# Designing a minibinder against an NTF2 family protein

The target was a nuclear transport factor 2 (NTF2) family protein from Bacteroidota, possibly a single domain of a longer chain. Its binding site lay mostly across beta strands, with loops around the edges, and mixed aromatic side chains with polar ones.

Target sequence: MKKNIFLILLVACSFYSFAQEITGTTRTSDKYSEAIREINKGYFENDFSAFNKFISDDATLSINGENFNKSQVREGFSMHHKLYNNINMPMNFIETTFYDENNNNQVWSHLWGWWKGTSKRTGETDTPNPVNVSFKWVDGKIVSASWIFDPTRLNKEIAASQK

The starting binder was an 81-residue miniprotein with three helices: GIQRVKMQNMTMEQVEQHLRDNGDAPMLQKLQQLRQDLLQAHLNPDNGEEGKQRFIDVQKQIVQFKRDFYEKYQKDADDKQ

Co-folded model of the target and the binder:
């Protein structure tokens, strides 16, 4: 009885030992991280010149799991400025991971941010809304990205603006 | 007691140190796991819906973690300014 339980535990431990190795280097002040800061700053200012420069025309951009093209995302982000004043991120963390050749030399940037804005409709500034974004780089361009955030307050503002 | 911190530019290392200073082993372990999960999701990118969904699920957990960190450590300090 004890021997069989002990053997099962050893097999389970062995399976946990097979996690894929991640090899690479993470930087915060490299040119890719700086490009994300430029895109982010442009978004706060409703200026999409950096967005246009760094995001590939063929990029697939995901917002909360739904895919959009470059112009759809740009238009959607610009619409935020019709609903809110003073869009900013009082705290954000931007980093880029350079994977090595064992991991296909991939380059990914990540934005861990807290979105903030003041409703034009109500004048209220709500609690910061967490957002996480990943950006895949190929040949100096972002070819895919994924934004995840809670859209509840944004959807409420959109609905209110339509009536 | 809980030491709070205003919303400000913090490195990931500073967030981890804040959790250690407050003795919050559960949140520190969760943060470390989520960072690893995010990096791991890129090693097996696939064009299938299951792979895409796994990546998005990691991001959703990161968003929830950040909400929990804000509510526990930042909300009162942020509101006073």
């Amino acid at each position: 009885m004890k021997k069989n339980i002990f053997l099962i535990l050893l097999v389970a431990c062995s399976f946990y030992s097979f996690a894929q190795e991640i090899t690479g280097t993470t930087r915060t002040s490299d040119k890719y991280s700086e490009a994300i800061r430029e895109i982010n700053k442009g978004y706060f200012e409703n200026d999409f010149s950096a967005f246009n420069k760094f995001i590939s025309d063929d990029a697939t951009l995901s917002i909360n799991g739904e895919n959009f093209n470059k112009s759809q995302v740009r238009e959607g982000f610009s619409m935020h400025h019709k609903l809110y004043n003073n869009i900013n991120m009082p705290m954000n963390f931007i980093e880029t991971t350079f994977y090595d050749e064992n991991n296909n030399n991939q380059v990914w940037s990540h934005l861990w941010g807290w979105w903030k804005g003041t409703s034009k409709r109500t004048g209220e500034t709500d609690t910061p809304n967490p957002v996480n974004v990943s950006f895949k780089w190929v040949d100096g361009k972002i070819v895919s990205a994924s934004w995840i955030f809670d859209p509840t307050r944004l959807n409420k503002e959109i609905a209110a603006s339509q009536k | 007691g809980i030491q709070r911190v205003k919303m400000q530019n913090m490195t990931m290392e500073q967030v981890e140190q804040h959790l250690r200073d407050n003795g919050d082993a559960p949140m520190l372990q969760k943060l470390q796991q989520l960072r690893q999960d995010l990096l791991q999701a890129h090693l097996n990118p696939d064009n299938g819906e299951e792979g895409k969904q796994r990546f998005i699920d990691v991001q959703k957990q990161i968003v929830q973690f950040k909400r929990d960190f804000y509510e526990k450590y930042q909300k009162d300090a942020d509101d006073k300014q």

All structures and binding effects described here were computed estimates, which only experiments could confirm. In each round, a script made a substitution in the template, meaning the best design so far, and the result was compared with that template.

Round 1. H42L, in the binder's second helix, was computed to be unfavorable. Histidine had nestled against the target's Tyr99, Trp108 and His110, and it had hydrogen-bonded to His110. Leucine kept the Trp108 contact and a backbone hydrogen bond to the target's Gln106, but lost Tyr99 and His110. The spot seemed to suit a flat ring with polar atoms, which leucine could not supply. His42 stayed.

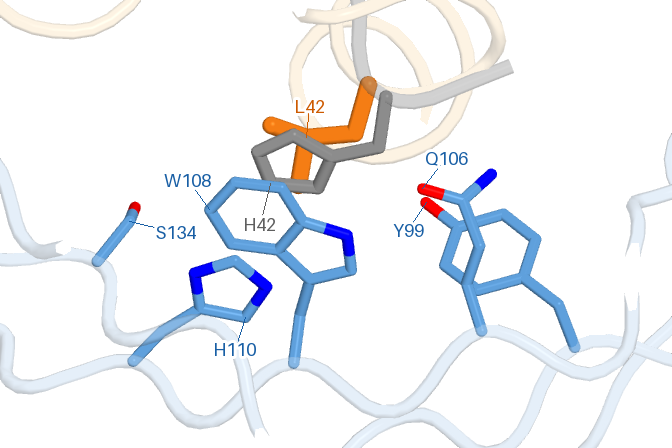
H42L near the target's Tyr99, Gln106, Trp108 and His110, with the old side chain in gray, the new one in orange and target residues in blue. Dashes in these pictures mark polar contacts in a single prediction; the text counts only contacts that most of the models share.

Round 2. F55L, in the third helix, was computed to be favorable. Phenylalanine had rested on the target's Ser134 and Ser146, whereas leucine reached only Ser134. Nearby, the binder's Gln59 gained contact with the target's Asn132, and His42 drew back from the target's His110. The contacts offered no clear explanation, though a smaller side chain may have fitted more easily over the serines. Leu55 entered the template.

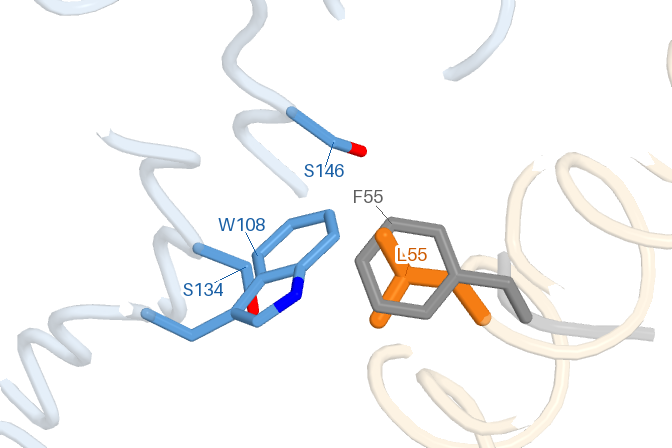
F55L with the target's Trp108, Ser134 and Ser146.

Round 3. N9P, in the loop before the first helix, was computed to have an unfavorable effect. Asn9 had formed a backbone-to-backbone hydrogen bond with the target's Pro90. The new proline only grazed the target's Pro90, Met91 and Asn92. Proline has no backbone NH to donate and restricts the shape of a loop, either of which could have cost that bond. The template kept Asn9.

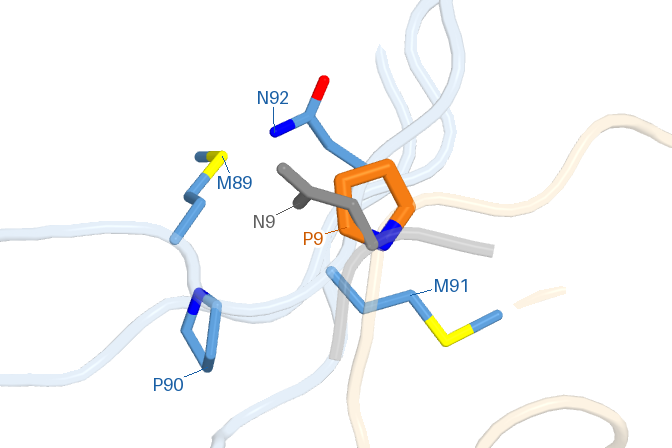
N9P beside the target's Met89, Pro90, Met91 and Asn92.

Round 4. For L39V, in the second helix, the computed effect was unfavorable. Leucine had touched the target's Ile22 and Thr97 while its backbone hydrogen-bonded to Tyr99. Valine met Ile22 and Tyr99 but gave up Thr97 and the hydrogen bond, and the binder's Arg35 and Leu38 came away from the target's Trp112. The shorter, beta-branched residue may have changed how the helix sat on the strands, so the template was left with Leu39.

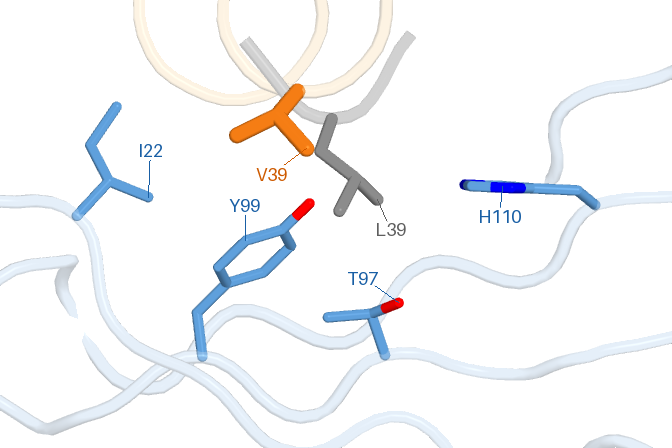
L39V among the target's Ile22, Thr97, Tyr99 and His110.

Round 5. I62V, in the third helix, was computed to be unfavorable. Both side chains lay against the target's Trp112 and Asn132, so no lost partner accounted for the result. Valine is one carbon smaller and may have filled the space less snugly while offering nothing in return. Ile62 was retained.

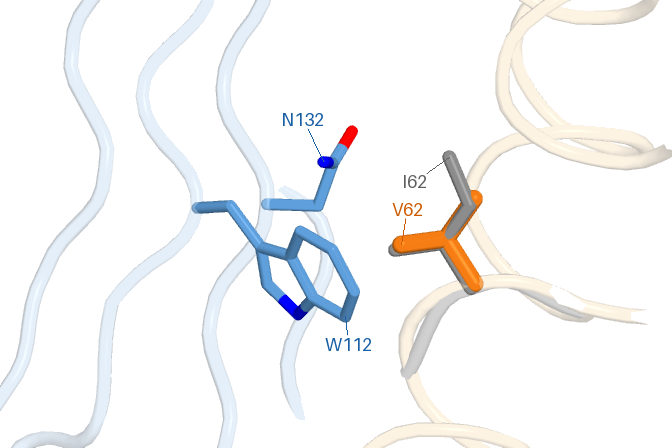
I62V with the target's Trp112 and Asn132.

Round 6. Q59Y, also in the third helix, was computed to be strongly unfavorable. Glutamine had hydrogen-bonded to the backbone and side chains of the target's Asn132 and Ser146, and had leaned on Ile148. With tyrosine, the binder could not be placed on the target with confidence, leaving no new contacts to interpret. A bulky ring probably could not reproduce the bonds of a slim amide that both donates and accepts. Gln59 remained.

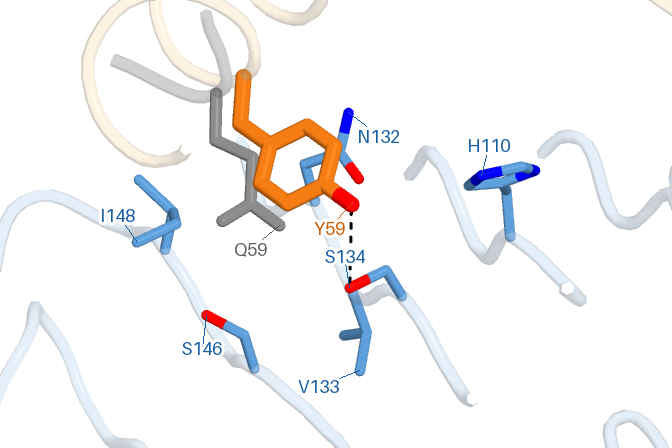
Q59Y near the target's Asn132, Val133, Ser134, Ser146 and Ile148.

Round 7. Q59N, at the same binder position, was computed to be strongly unfavorable as well. Asparagine still touched the target's Asn132 and Ile148, but glutamine's hydrogen bonds were gone. A new salt bridge from the binder's Arg67 to the target's Asp150 did not compensate. Since asparagine carries the same amide on a shorter stalk, the position appeared to need both the right chemistry and the right reach. The template again kept Gln59.

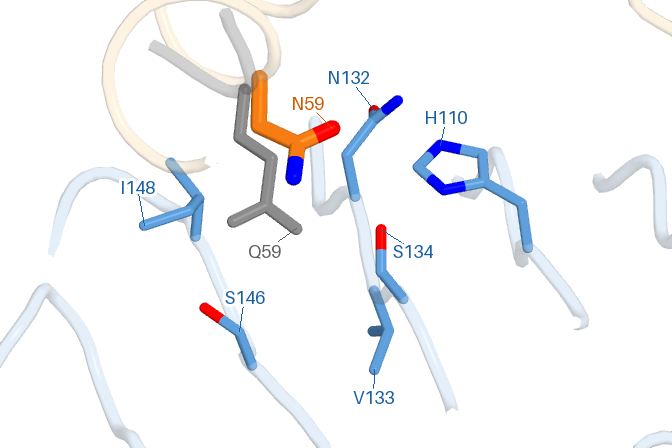
Q59N with the target's Asn132, Ser134, Ser146 and Ile148.

Round 8. With L38A, in the second helix, the computed change was unfavorable. Leucine had covered the rings of the target's His110 and Trp112, while alanine only brushed His110. Cutting the side chain back to a methyl group likely left a gap over that aromatic surface. Leu38 stayed in place.

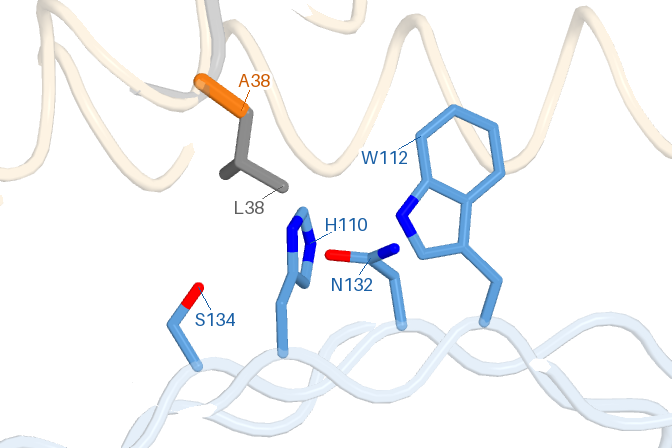
L38A over the target's His110 and Trp112.

Round 9. L38F, at the same position, was computed to be highly unfavorable. Phenylalanine reached the target's His110 and Trp112 just as leucine had, but contacts shifted farther away. The binder's Met7, Met10 and Met12 lost the target's Pro90, Met91 and Phe93, respectively, while its Asn9 and Thr11 found new contacts. The larger ring may have displaced this early stretch of the binder. Together with the alanine result, this suggested a space sized for leucine, which was kept.

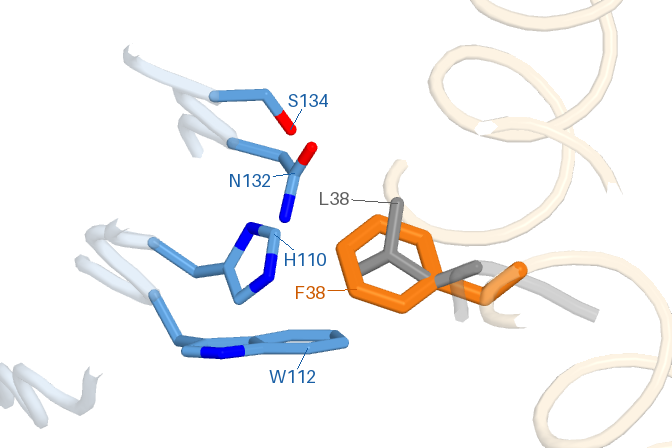
L38F beside the target's His110, Trp112 and Asn132.

Round 10. Y70F, in the third helix, was computed to have a strongly unfavorable effect. Phenylalanine preserved tyrosine's contacts with the target's Thr127 and Pro128 and even added Trp114, although the binder's Met7 lost the target's Pro90. These changes did not explain so large a drop. The missing hydroxyl evidently mattered in the model, yet it had shown no hydrogen bond to the target. Tyr70 was retained.

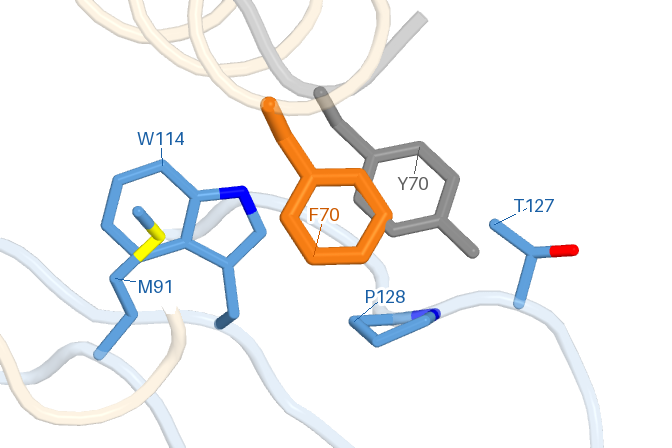
Y70F with the target's Met91, Trp114, Thr127 and Pro128.

Round 11. For P45V, at the end of the second helix, the computed effect was favorable. Proline had only skimmed the target's Gln106, whereas valine settled against Trp108. Elsewhere, the binder's Leu43 and Lys52 lost touch with the target's Ile22 and Gly65, respectively. A nonpolar side chain on the tryptophan ring plausibly outweighed those losses, and removing proline may also have relaxed the end of the helix. Val45 joined Leu55 in the template.

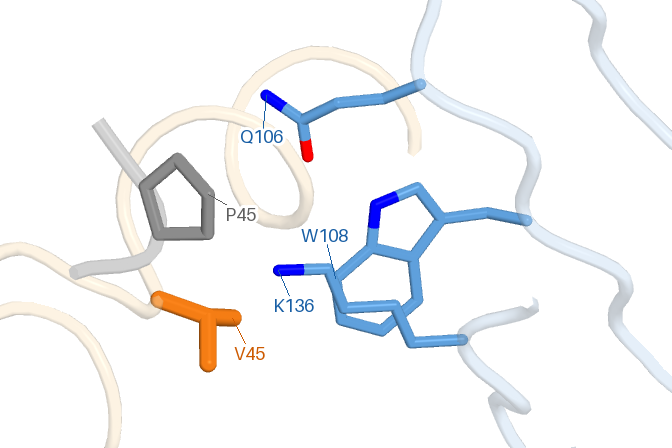
P45V near the target's Gln106, Trp108 and Lys136.

Round 12. K66A, in the third helix, was computed to be favorable. Lysine had stretched across the target's Trp112, Gly113, Trp114 and Pro130, hydrogen-bonding to the backbone of Gly113 and Val131. Alanine kept the Trp114 and Pro130 contacts and made a hydrogen bond to Trp114 through its own backbone. The binder's Tyr70 also picked up contact with the target's Thr127. Burying a charge among nonpolar rings is costly, and lysine's bonds may not have repaid that cost. Ala66 was carried forward.

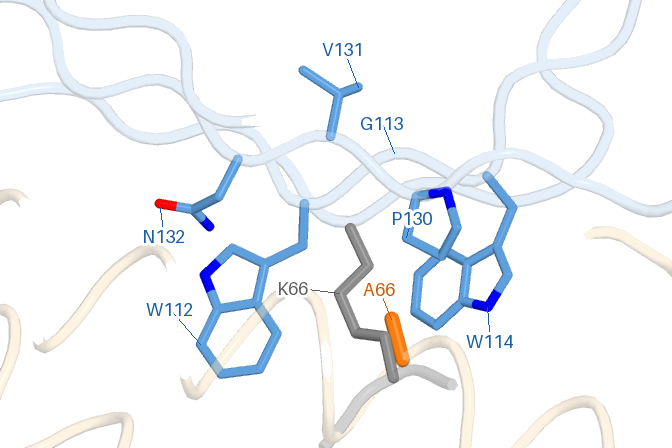
K66A among the target's Trp112, Gly113, Trp114, Pro130 and Val131.

Round 13. Q74Y, toward the binder's C-terminus, was computed to be roughly neutral. Glutamine had made only glancing contact with the target's Met91 and Trp114. Tyrosine lay more fully against Met91, but the binder's Met7 lost the target's Pro128. The gain and loss may have offset each other, and the template kept Gln74.

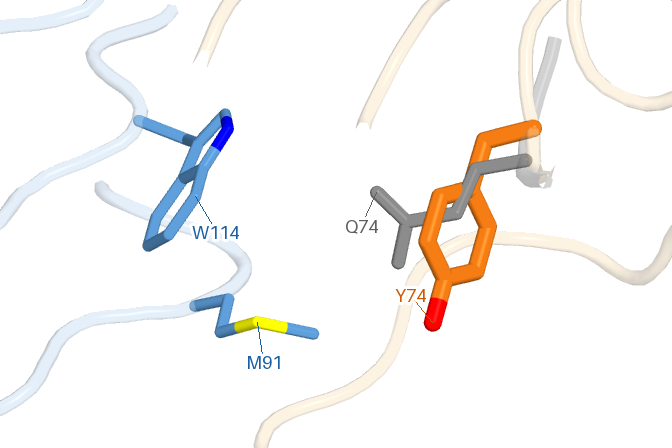
Q74Y with the target's Met91 and Trp114.

Round 14. I62T, in the third helix, made little computed difference. Threonine maintained isoleucine's contacts with the target's Trp112 and Asn132 and added a hydrogen bond to Asn132. It is about the size of the valine tried earlier, so its hydroxyl may have made up for the lost bulk, though the template had changed between those rounds. With no clear gain, Ile62 remained.

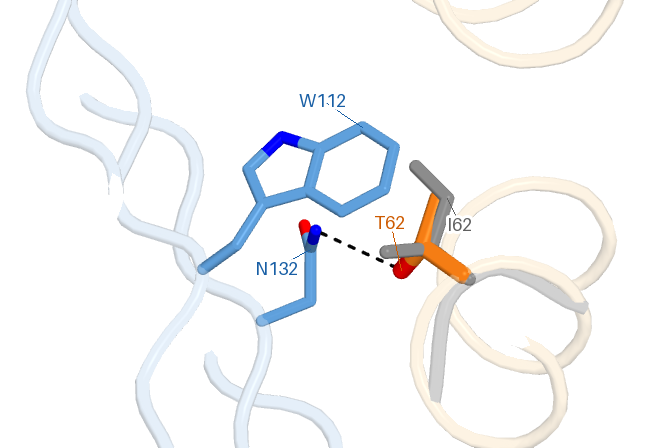
I62T against the target's Trp112 and Asn132.

Round 15. For F65M, in the third helix, the computed effect was about neutral. Phenylalanine had scarcely reached the target's Trp112, and the more flexible methionine made fuller contact with it. Meanwhile, the binder's Leu39 slipped off the target's Thr97. This looked like an even trade, and Phe65 stayed.

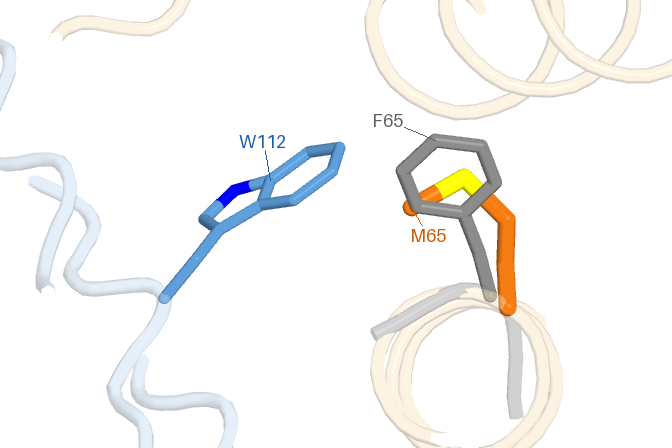
F65M beside the target's Trp112.

Round 16. K60F, in the same helix, was computed to be essentially neutral. Lysine had been at the very edge of the target's Ile148, and phenylalanine rested on it. However, the binder's Arg67 came close to the target's Arg153, bringing like charges together. Repulsion may have cancelled the extra nonpolar contact, or that contact may have been worth little. The template kept Lys60.

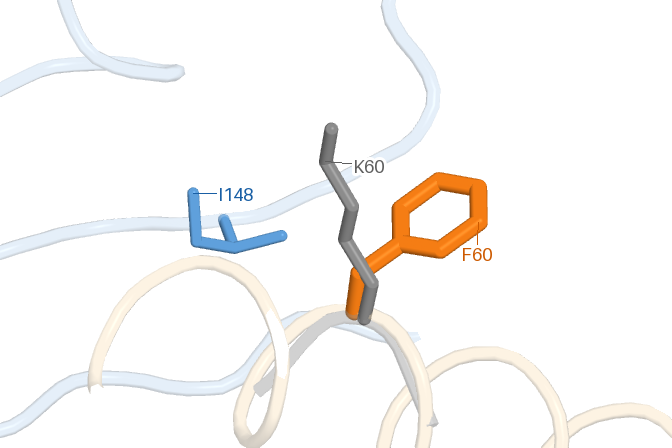
K60F next to the target's Ile148.

Round 17. N9S, in the loop before the first helix, left the computed outcome about the same. Serine preserved the backbone-to-backbone hydrogen bond that asparagine had made with the target's Pro90. Set beside the proline result, this suggested that the backbone mattered more here than the side chain. Asn9 was left in place.

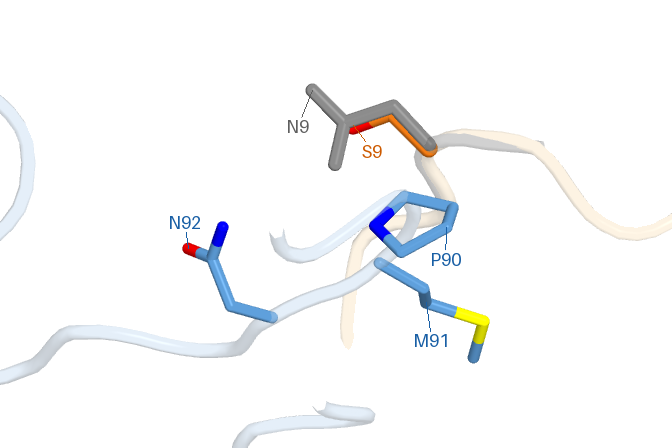
N9S near the target's Pro90, Met91 and Asn92.

Round 18. R67D, in the third helix, was computed to be close to neutral. Arginine had only grazed the target's Asn129, Pro130 and Asp150, and aspartate only grazed Pro130. Tolerance of a full charge reversal suggested that this position contributed little to the interface. The template retained Arg67.

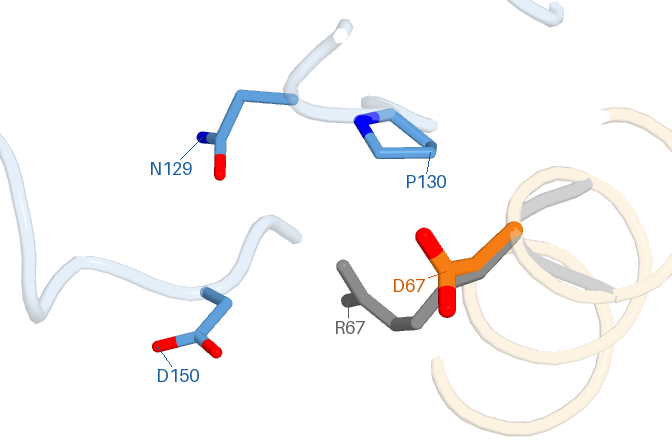
R67D with the target's Asn129, Pro130 and Asp150.

The best design overall was the template from round 12, carrying P45V, F55L and K66A. It was computed to be far more favorable than the starting binder, and its interface was predicted with confidence.

Final sequence: GIQRVKMQNMTMEQVEQHLRDNGDAPMLQKLQQLRQDLLQAHLNVDNGEEGKQRLIDVQKQIVQFARDFYEKYQKDADDKQ

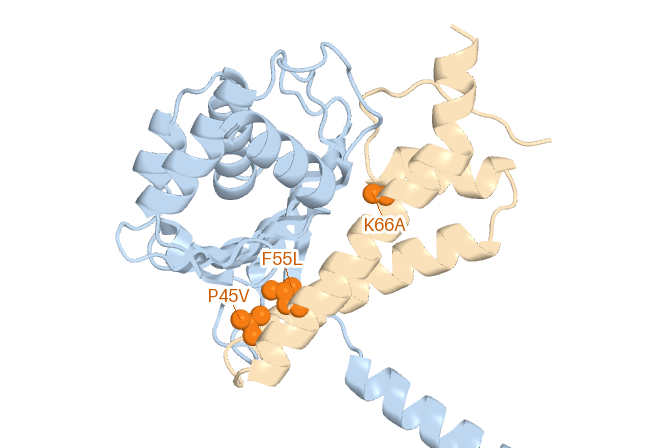
The final complex, with the target in pale blue, the binder in pale orange and the side chains that differ from the start as orange spheres.

For this target, the predictions favored a binder with precisely placed polar groups amid well-fitted nonpolar ones. Position 59 needed glutamine's amide and reach to bond with the target's Asn132 and Ser146. Position 42 did better with histidine, which in the final model lay against the target's Trp108 and His110 and hydrogen-bonded to Tyr99 and Ser134. Position 70 preferred tyrosine beside the target's Thr127 and Pro128, for reasons that remained unclear.

Around these, the predictions favored modest nonpolar side chains: Leu38 over the target's His110 and Trp112, Leu39 on Thr97, Val45 on Trp108, Leu55 on Ser134 and Ala66 against Trp114 and Pro130. Position 62 accepted isoleucine or threonine, and position 9 seemed to need a backbone able to bond with the target's Pro90. The binder's Met7, Met10 and Met12, and its salt bridges from Arg35 to the target's Glu95 and from Asp46 to Lys136, also formed part of the modelled interface but went untested.

The predictions argued against replacing Gln59, removing the hydroxyl of Tyr70, enlarging or shrinking Leu38, and putting valine at 39 or 62. They also disfavored proline at 9 or 45, phenylalanine at 55 and lysine at 66. Extra contact at positions 60, 65 and 74 brought no computed gain, so fit appeared to matter more to this surface than simply touching more of it.